Side-chain replacements in a minibinder against a PIN domain protein

The target is a PIN domain-containing protein from the Patescibacteria group, or possibly one domain of it: MQYALDTNSILYYLRSQKNLSSYFAAIVEGLEFISLSVITKIELFSYPGLELEEDRKIKEFIEDFKINELDDEIVDKTIEIRKKYKLKLPDAVIAATALANNLILITHNKKDFDKVMGLQIIDPLD

The starting design is an 83-residue minibinder: SRRRRRRKRRILRKFLRLFAWLAKLELRREEASGKGGKGNSDKALKAVVEDLSNEHSLQVIVDEVFDSDSDFEEEEEEEEEEE

Co-folded model of the target and the binder:
């Protein structure tokens, strides 16, 4: 079973955990099946005060992750999702990525993503 | 197995580092946008960043995650390669 991670949900999960070790113990078996969208890469590199050494470190470690690259199919699905639903552009890209690659989307934001037809969603905190 | 456990530990460390970077950058964005002064949600995220950015603290988390395997008794003869 393969997953796509909504990285906006990471900050929510981190803020809501009283015990990080318990949380990570609950998800550790699934981690090897998680891939990222290009939105995660953009969020890591787009802070304008990012120092040159930090940029280099992030480039190095991000190579160890599976990133679902943006291609024409994902672009076309993003356009369809934007026309049909009220999703912000980053969320539409994430949903399109999961649909195009047959991934289950990990997100806390079921409210916005549940409306997307065909999208399978899981919230680890449920 | 020992190889499978080392692989799982490596994967966990990789994601912990990713999460640490995302949290650190979010804290910077919040500070740059101005008037913080509100402490509670910032405090929780700051604590997470501290725990995940320090190698010793990160190792403690990794060890605690895998401690539920109840393998305390056979882990004592570990050799280390540093001189």
């Amino acid at each position: 079973m393969q997953y796509a991670l909504d990285t906006n949900s990471i900050l929510y999960y981190l803020r809501s955990q009283k015990n990080l070790s318990s949380y990570f113990a609950a998800i550790v078996e699934g981690l090897e099946f998680i891939s990222l969208s290009v939105i995660t890469k953009i969020e890591l590199f787009s802070y304008p005060g990012l120092e040159l050494e930090e940029d280099r470190k992030i480039k190095e470690f991000i190579e160890d992750f599976k990133i679902n690259e943006l291609d024409d199919e994902i672009v076309d699905k993003t356009i369809e999702i934007r026309k049909k639903y009220k999703l912000k552009l980053p969320d539409a890209v994430i949903a399109a990525t999961a649909l195009a690659n047959n991934l289950i989307l990990i997100t806390h934001n079921k409210k916005d993503f549940d409306k997307v037809m065909g999208l399978q969603i899981i919230d680890p905190l449920d | 197995s020992r190889r499978r456990r080392r692989r799982k530990r490596r994967i966990l460390r990789k994601f912990l580092r990713l999460f640490a970077w995302l949290a650190k950058l979010e804290l910077r964005r919040e500070e740059a946008s101005g008037k913080g002064g509100k402490g509670n949600s910032d405090k929780a995220l700051k604590a997470v960043v501290e725990d995940l950015s320090n190698e010793h603290s990160l190792q403690v988390i990794v060890d605690e995650v895998f401690d539920s395997d109840s393998d305390f008794e056979e882990e004592e003869e570990e050799e280390e390669e540093e001189e």

The site is a largely helical surface of the target, where hydrophobic residues such as I10, L14, F24, L31, L44, F61 and F65 are bordered by the basic R15 and the acidic E29, E32, E54 and D64. The binder's first helix lies along this surface, and its second and third helices add contacts around target L14 to V28.

All structures and effects here come from a computational model and remain untested predictions. Each trial is built on and compared with the working design, the best one so far.

Trial 1. The replacements are L18Y, L25A and F66Y. Binder L18 rests against target L36, L44, F61 and F65, binder L25 against target L44 and Y47, and binder F66 against target V28. The set is predicted to be very harmful, and the model cannot place the binder reliably. Burying a hydroxyl at 18 or losing hydrophobic bulk at 25 could be responsible, but the effects cannot be separated.

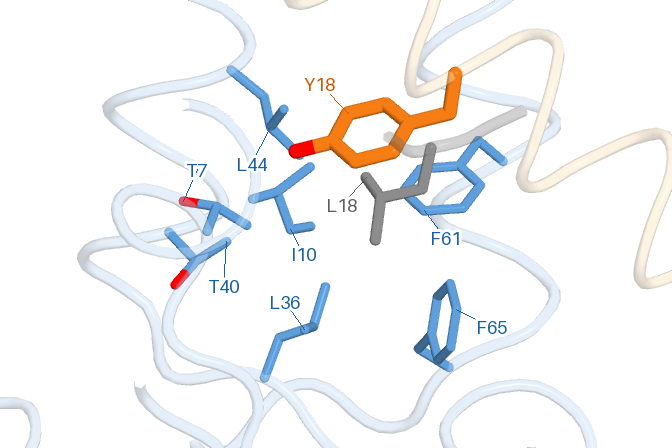
Binder L18Y near target L36, L44, F61 and F65, with the old side chain gray, the new one orange and target residues blue. Only one of the repeated predictions is pictured each time, with dashes for its possible hydrogen bonds; some don't hold up in repeat predictions, and the text doesn't count them.

Trial 2. Next come F19M, L22M and I61L. In the first helix, F19 touches target I10 and F24, and L22 touches target T7, I10 and L44. In the third, I61 grazes target L20 and S21. Predicted affinity is lower. Both methionines keep the old partners, M19 adds target L14, and L61 meets target S21 and F24, so the contacts offer no clear explanation.

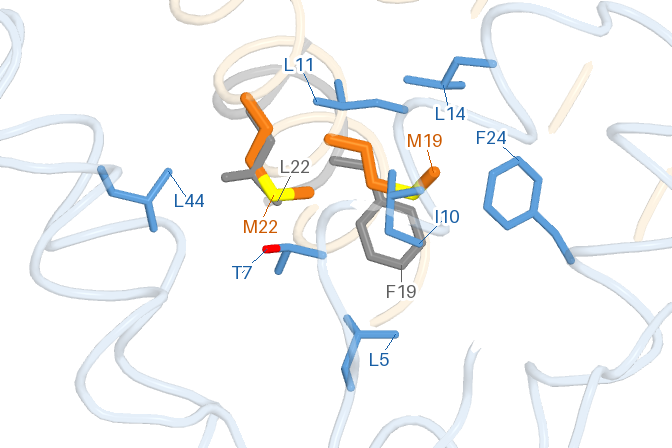
Binder L22M and F19M near target T7, I10, L14, F24 and L44.

Trial 3. This trial combines A23F, E64A and V65I. Binder A23 lies just within reach of target L11 and L14, binder E64 hydrogen-bonds to target S21, and binder V65 sits against target S21, F24, A25 and V28. The combination is predicted to destabilize the complex severely, leaving no dependable binding arrangement. Crowding by the larger side chains and loss of the hydrogen bond are both plausible causes.

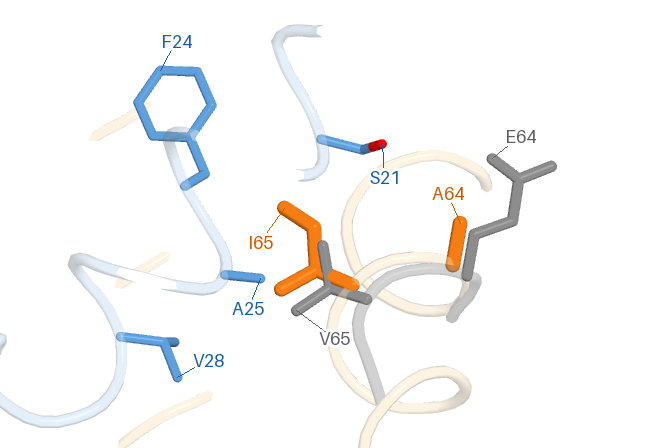
Binder V65I and E64A near target S21, F24, A25 and V28.

Trial 4. F19M is now made alone, replacing the ring that touches target I10 and F24. It is predicted to impair binding. M19 retains target I10 but loses F24, suggesting that a flexible chain is a poor substitute for the ring here. It may account for part of the loss in trial 2.

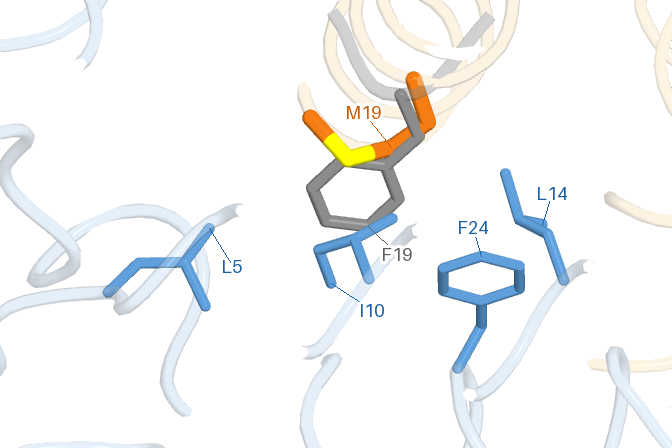
Binder F19M near target I10, L14 and F24.

Trial 5. L22M is paired with V48R. Binder L22 contacts target T7, I10 and L44, while V48, in the second helix, contacts target L14 and L20. The result is expected to be a weaker binder. Yet these contacts all survive, and R48 also reaches target Q17 and hydrogen-bonds to the backbone of target K18. Methionine may fit position 22 less well than leucine, though it is not tested alone.

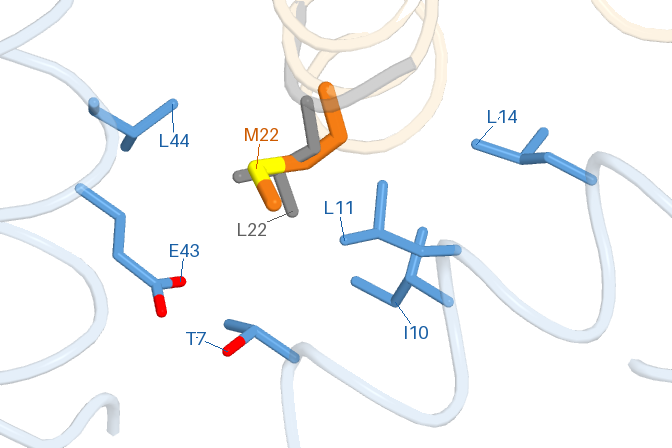
Binder L22M near target T7, I10 and L44.

Trial 6. The replacements are L16I and F19A. Both original residues touch target F24, and F19 also touches target I10. The pair is predicted to be helpful and enters the working design. I16 keeps target F24, A19 meets target L14, and binder I11 and L12 gain target F65 and V28, respectively. Removing the ring may let the helix settle more closely, although the isoleucine could also contribute.

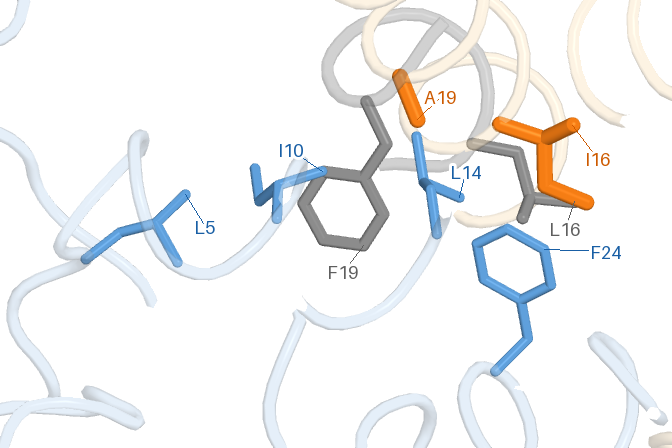
Binder F19A and L16I near target I10, L14 and F24.

Trial 7. L12Y, L52E and V65T each alter a neighbor of target F24. Binder L12 also touches target V28 and L31, binder L52 target L20, and binder V65 target A25 and V28. Predicted affinity is far lower. Y12 and T65 hydrogen-bond to target S21 but give up hydrophobic partners, while E52 has no lasting contact. The new bonds probably cannot repay the lost cover of this nonpolar patch.

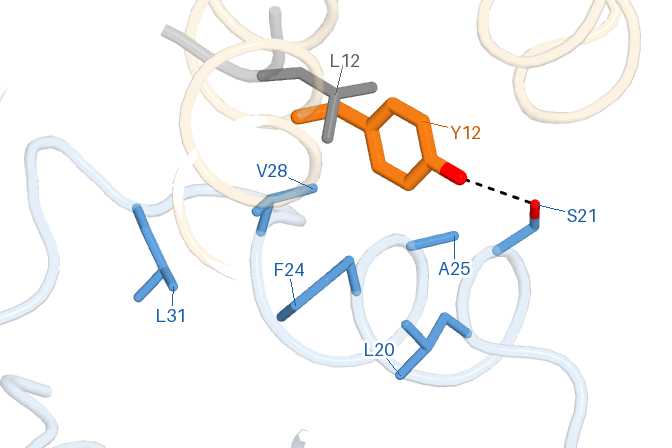
Binder L12Y near target S21, F24, V28 and L31.

Trial 8. K8Y, R17M and R29F exchange basic residues in the first helix for uncharged ones. K8 forms a salt bridge with target E29, R17 leans on target F61, and R29 skims target Y47. Together they are predicted to be harmful. Y8 loses the bridge, M17 keeps target F61, and both new rings make only glancing contacts. Shedding so much positive charge beside an acidic surface may be the cost.

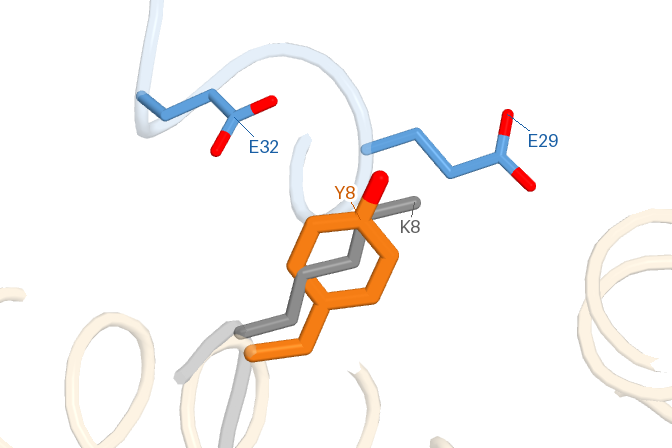
Binder K8Y near target E29 and E32.

Trial 9. Here the replacements are R17S, L18F and S41L. Binder R17 touches target F61, binder L18 touches target L44 and I62, and binder S41 brushes target R15. The set is predicted to be harmless but brings no gain, so it is not kept. F18 lies against target L44 and F61, while S17 and L41 make no persistent contact. Position 18 apparently has room for a nonpolar ring, at least in this company.

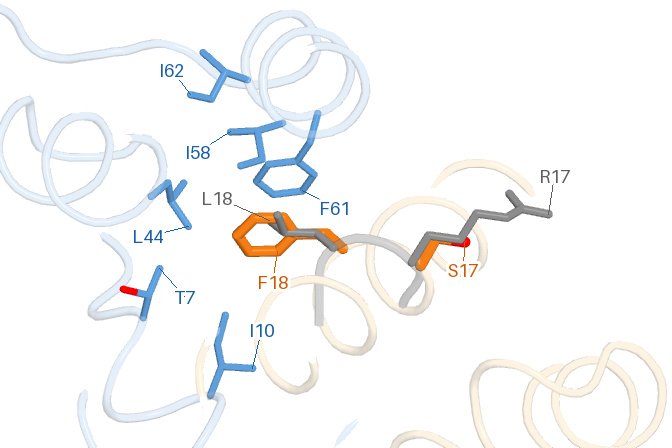
Binder L18F and R17S near target L44, F61 and I62.

Trial 10. I11M changes a first-helix residue that contacts target L31, E32 and F65. It is predicted to stabilize the complex and is carried forward. M11 has the same partners, so the contacts alone do not explain the gain. Its unbranched chain may fit between them more easily, and methionine generally suits a helix better than isoleucine does.

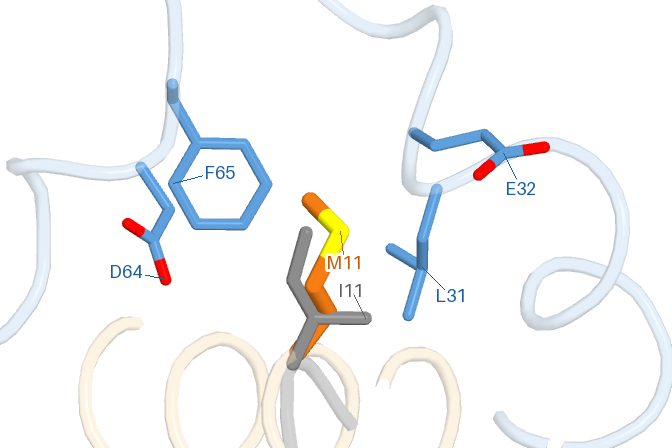
Binder I11M near target L31, E32 and F65.

Trial 11. A19M lengthens a side chain that now only brushes target I10 and L14. The design is expected to be a weaker binder. M19 reaches target I10, Y13, Y23 and F24, but binder F15 loses target I10, and binder E26 and E30 lose their salt bridges to target R15. As trial 6 suggested, a small residue here may let the rest of the helix seat properly.

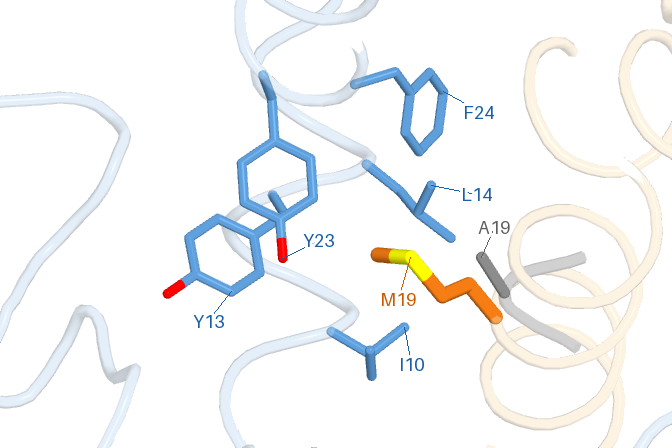
Binder A19M near target I10, Y13, Y23 and F24.

Trial 12. A19M returns with E30Y. Binder A19 is in light contact with target I10 and L14, and binder E30 forms a salt bridge with target R15. The pair is predicted to impair binding. M19 makes the same contacts as in trial 11, and Y30 finds no stable partner. Since A19M is unfavorable alone, the tyrosine's share is unclear.

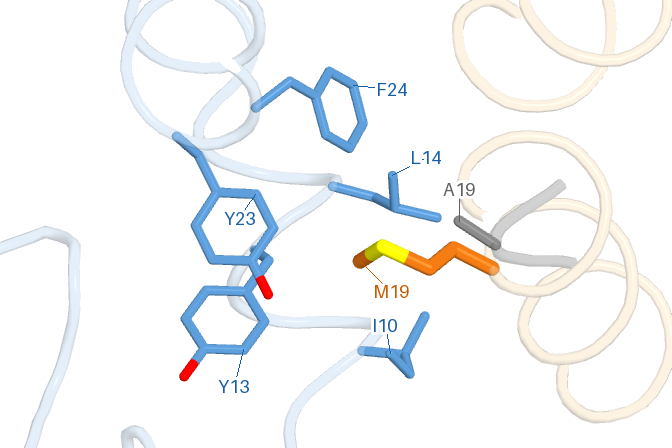
Binder A19M near target I10, Y13, L14, Y23 and F24.

Trial 13. V48R is combined with D69L. Binder V48 touches target L14 and L20, whereas D69, in a loop, has no regular partner. Predicted affinity is about the same, and neither is kept. R48 preserves both contacts and hydrogen-bonds to the backbone of target L14 and Q17, while L69 grazes target V28 and E29. Arginine's long hydrocarbon stem may stand in for valine, which would point toward L22M as the problem in trial 5.

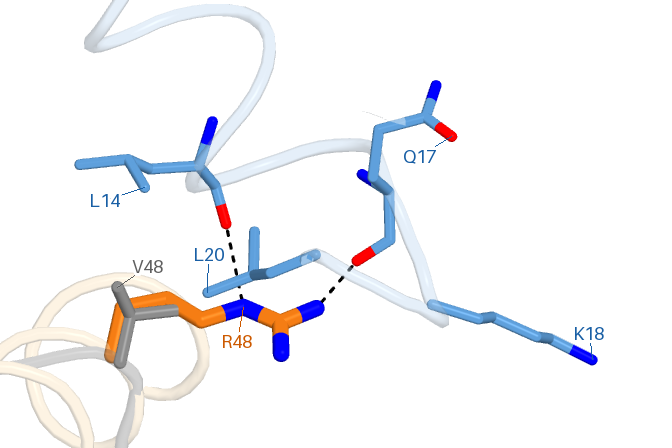
Binder V48R near target L14, Q17 and L20.

Trial 14. The replacements are R17D and L52M. Binder R17 lies against target F61, and binder L52 against target L20 and F24. They are predicted to destabilize the complex. Both positions keep their partners and M52 adds target L14, though binder M11 loses target E32. One possible cause is the aspartate's negative charge near the target's acidic E60 and D64.

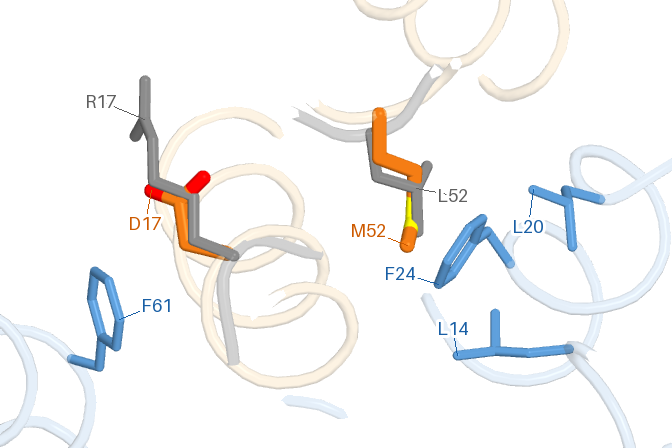
Binder L52M and R17D near target L14, L20, F24 and F61.

Trial 15. L12V and F15T shorten two residues of the first helix. L12 touches target F24, V28 and L31, and F15 nestles among target L5, I10, Y23, F24, I27, L31 and F65. The design is expected to be a much weaker binder, and its position on the target becomes uncertain. The smaller side chains probably leave a hydrophobic pocket unfilled, and both are beta-branched, which helices disfavor.

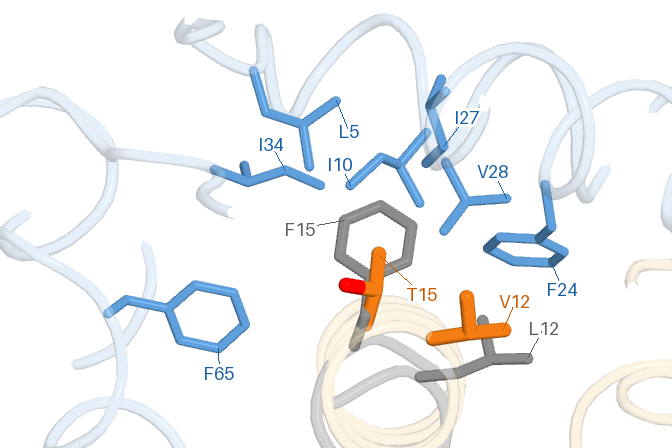
Binder F15T and L12V near target L5, I10, F24, I27, V28 and F65.

Trial 16. K14R replaces a lysine that forms a salt bridge with target D64. It is predicted to be harmless, without benefit, and the working design stays as it is. R14 bridges to target E63 and D64, hydrogen-bonds to the backbone of target E60 and touches target F61. Extra polar contacts may yield little where water competes for them.

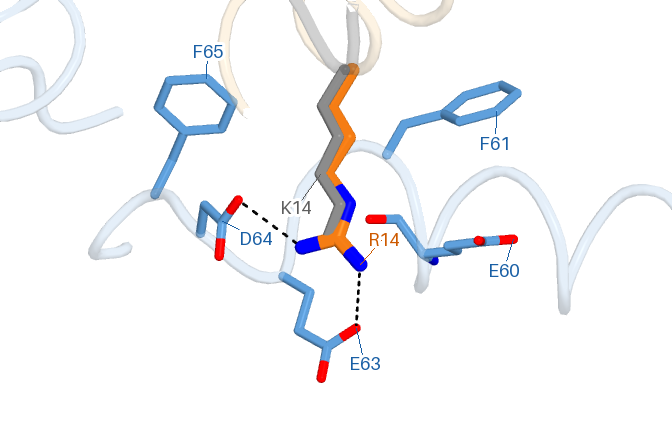
Binder K14R near target E60, F61, E63 and D64.

Trial 17. D42A removes a second-helix carboxylate that pairs with target R15. Predicted affinity is essentially unchanged, and the replacement is not adopted. A42 makes no consistent contact. The bridge may be dispensable because binder E26 and E30 can also pair with that arginine.

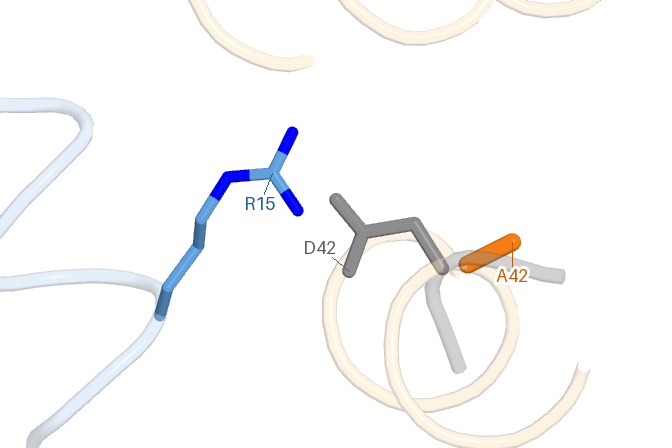
Binder D42A near target R15.

Trial 18. K8L, K14R and A44R are made together. Binder K8 and K14 form salt bridges with target E29 and D64, respectively, and binder A44 just reaches target R15. The set is predicted to improve binding and becomes the working design. L8 skims target V28, E29, L31 and E32, while binder R4 takes over the bridge to E29. R14 repeats its contacts from trial 16, and R44 lies against target R15. Because K14R alone is neutral, the gain probably involves K8L, A44R or an interplay among the three.

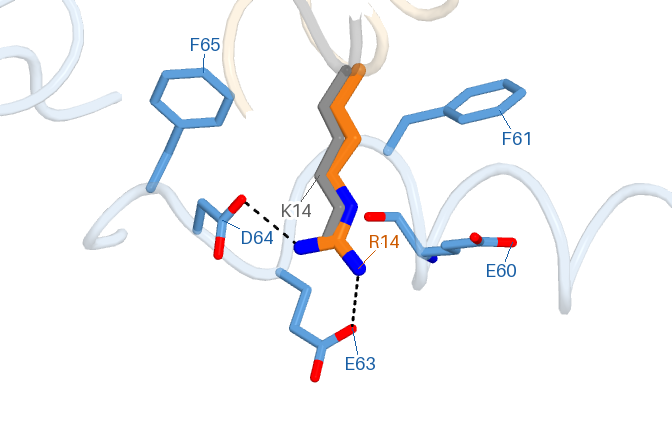
Binder K14R near target E60, F61, E63, D64 and F65.

The best design carries K8L, I11M, K14R, L16I, F19A and A44R, and is expected to be a much stronger binder than the start: SRRRRRRLRRMLRRFIRLAAWLAKLELRREEASGKGGKGNSDKRLKAVVEDLSNEHSLQVIVDEVFDSDSDFEEEEEEEEEEE

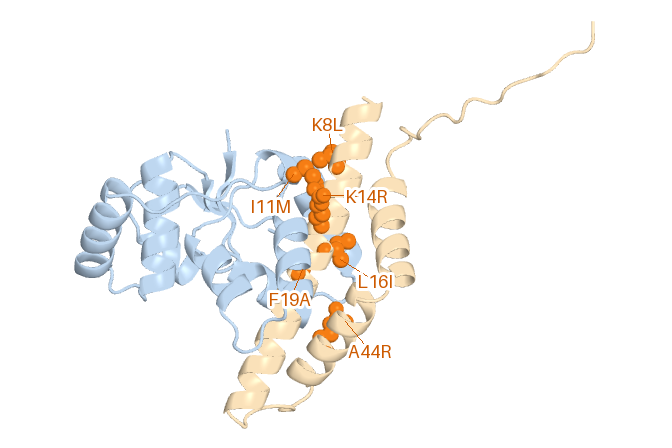
The final complex, with the target pale blue, the binder pale orange and side chains that differ from the start as orange spheres.

For this target, the predictions favor a helix with a continuous hydrophobic face. Binder L12 and F15 cover the region around target F24 and L31, with methionine preferred to isoleucine at position 11. Binder L18, W21, L22 and L25 gather around target L44, and I16, L52 and V65 help cover target F24. Position 19 does best with alanine, even though methionine reaches more of the target.

At the edges, the predictions favor keeping complementary charge: basic binder residues at 4, 7, 10, 14 and 28 facing the target's acids, and acidic ones such as E26 and E30 facing target R15. Individual salt bridges can be spared, and adding them does not necessarily help. The changes to avoid are bulk at 19 and, judging from combined replacements, shrinking 12 and 15 or making the hydrophobic contacts around target F24 polar.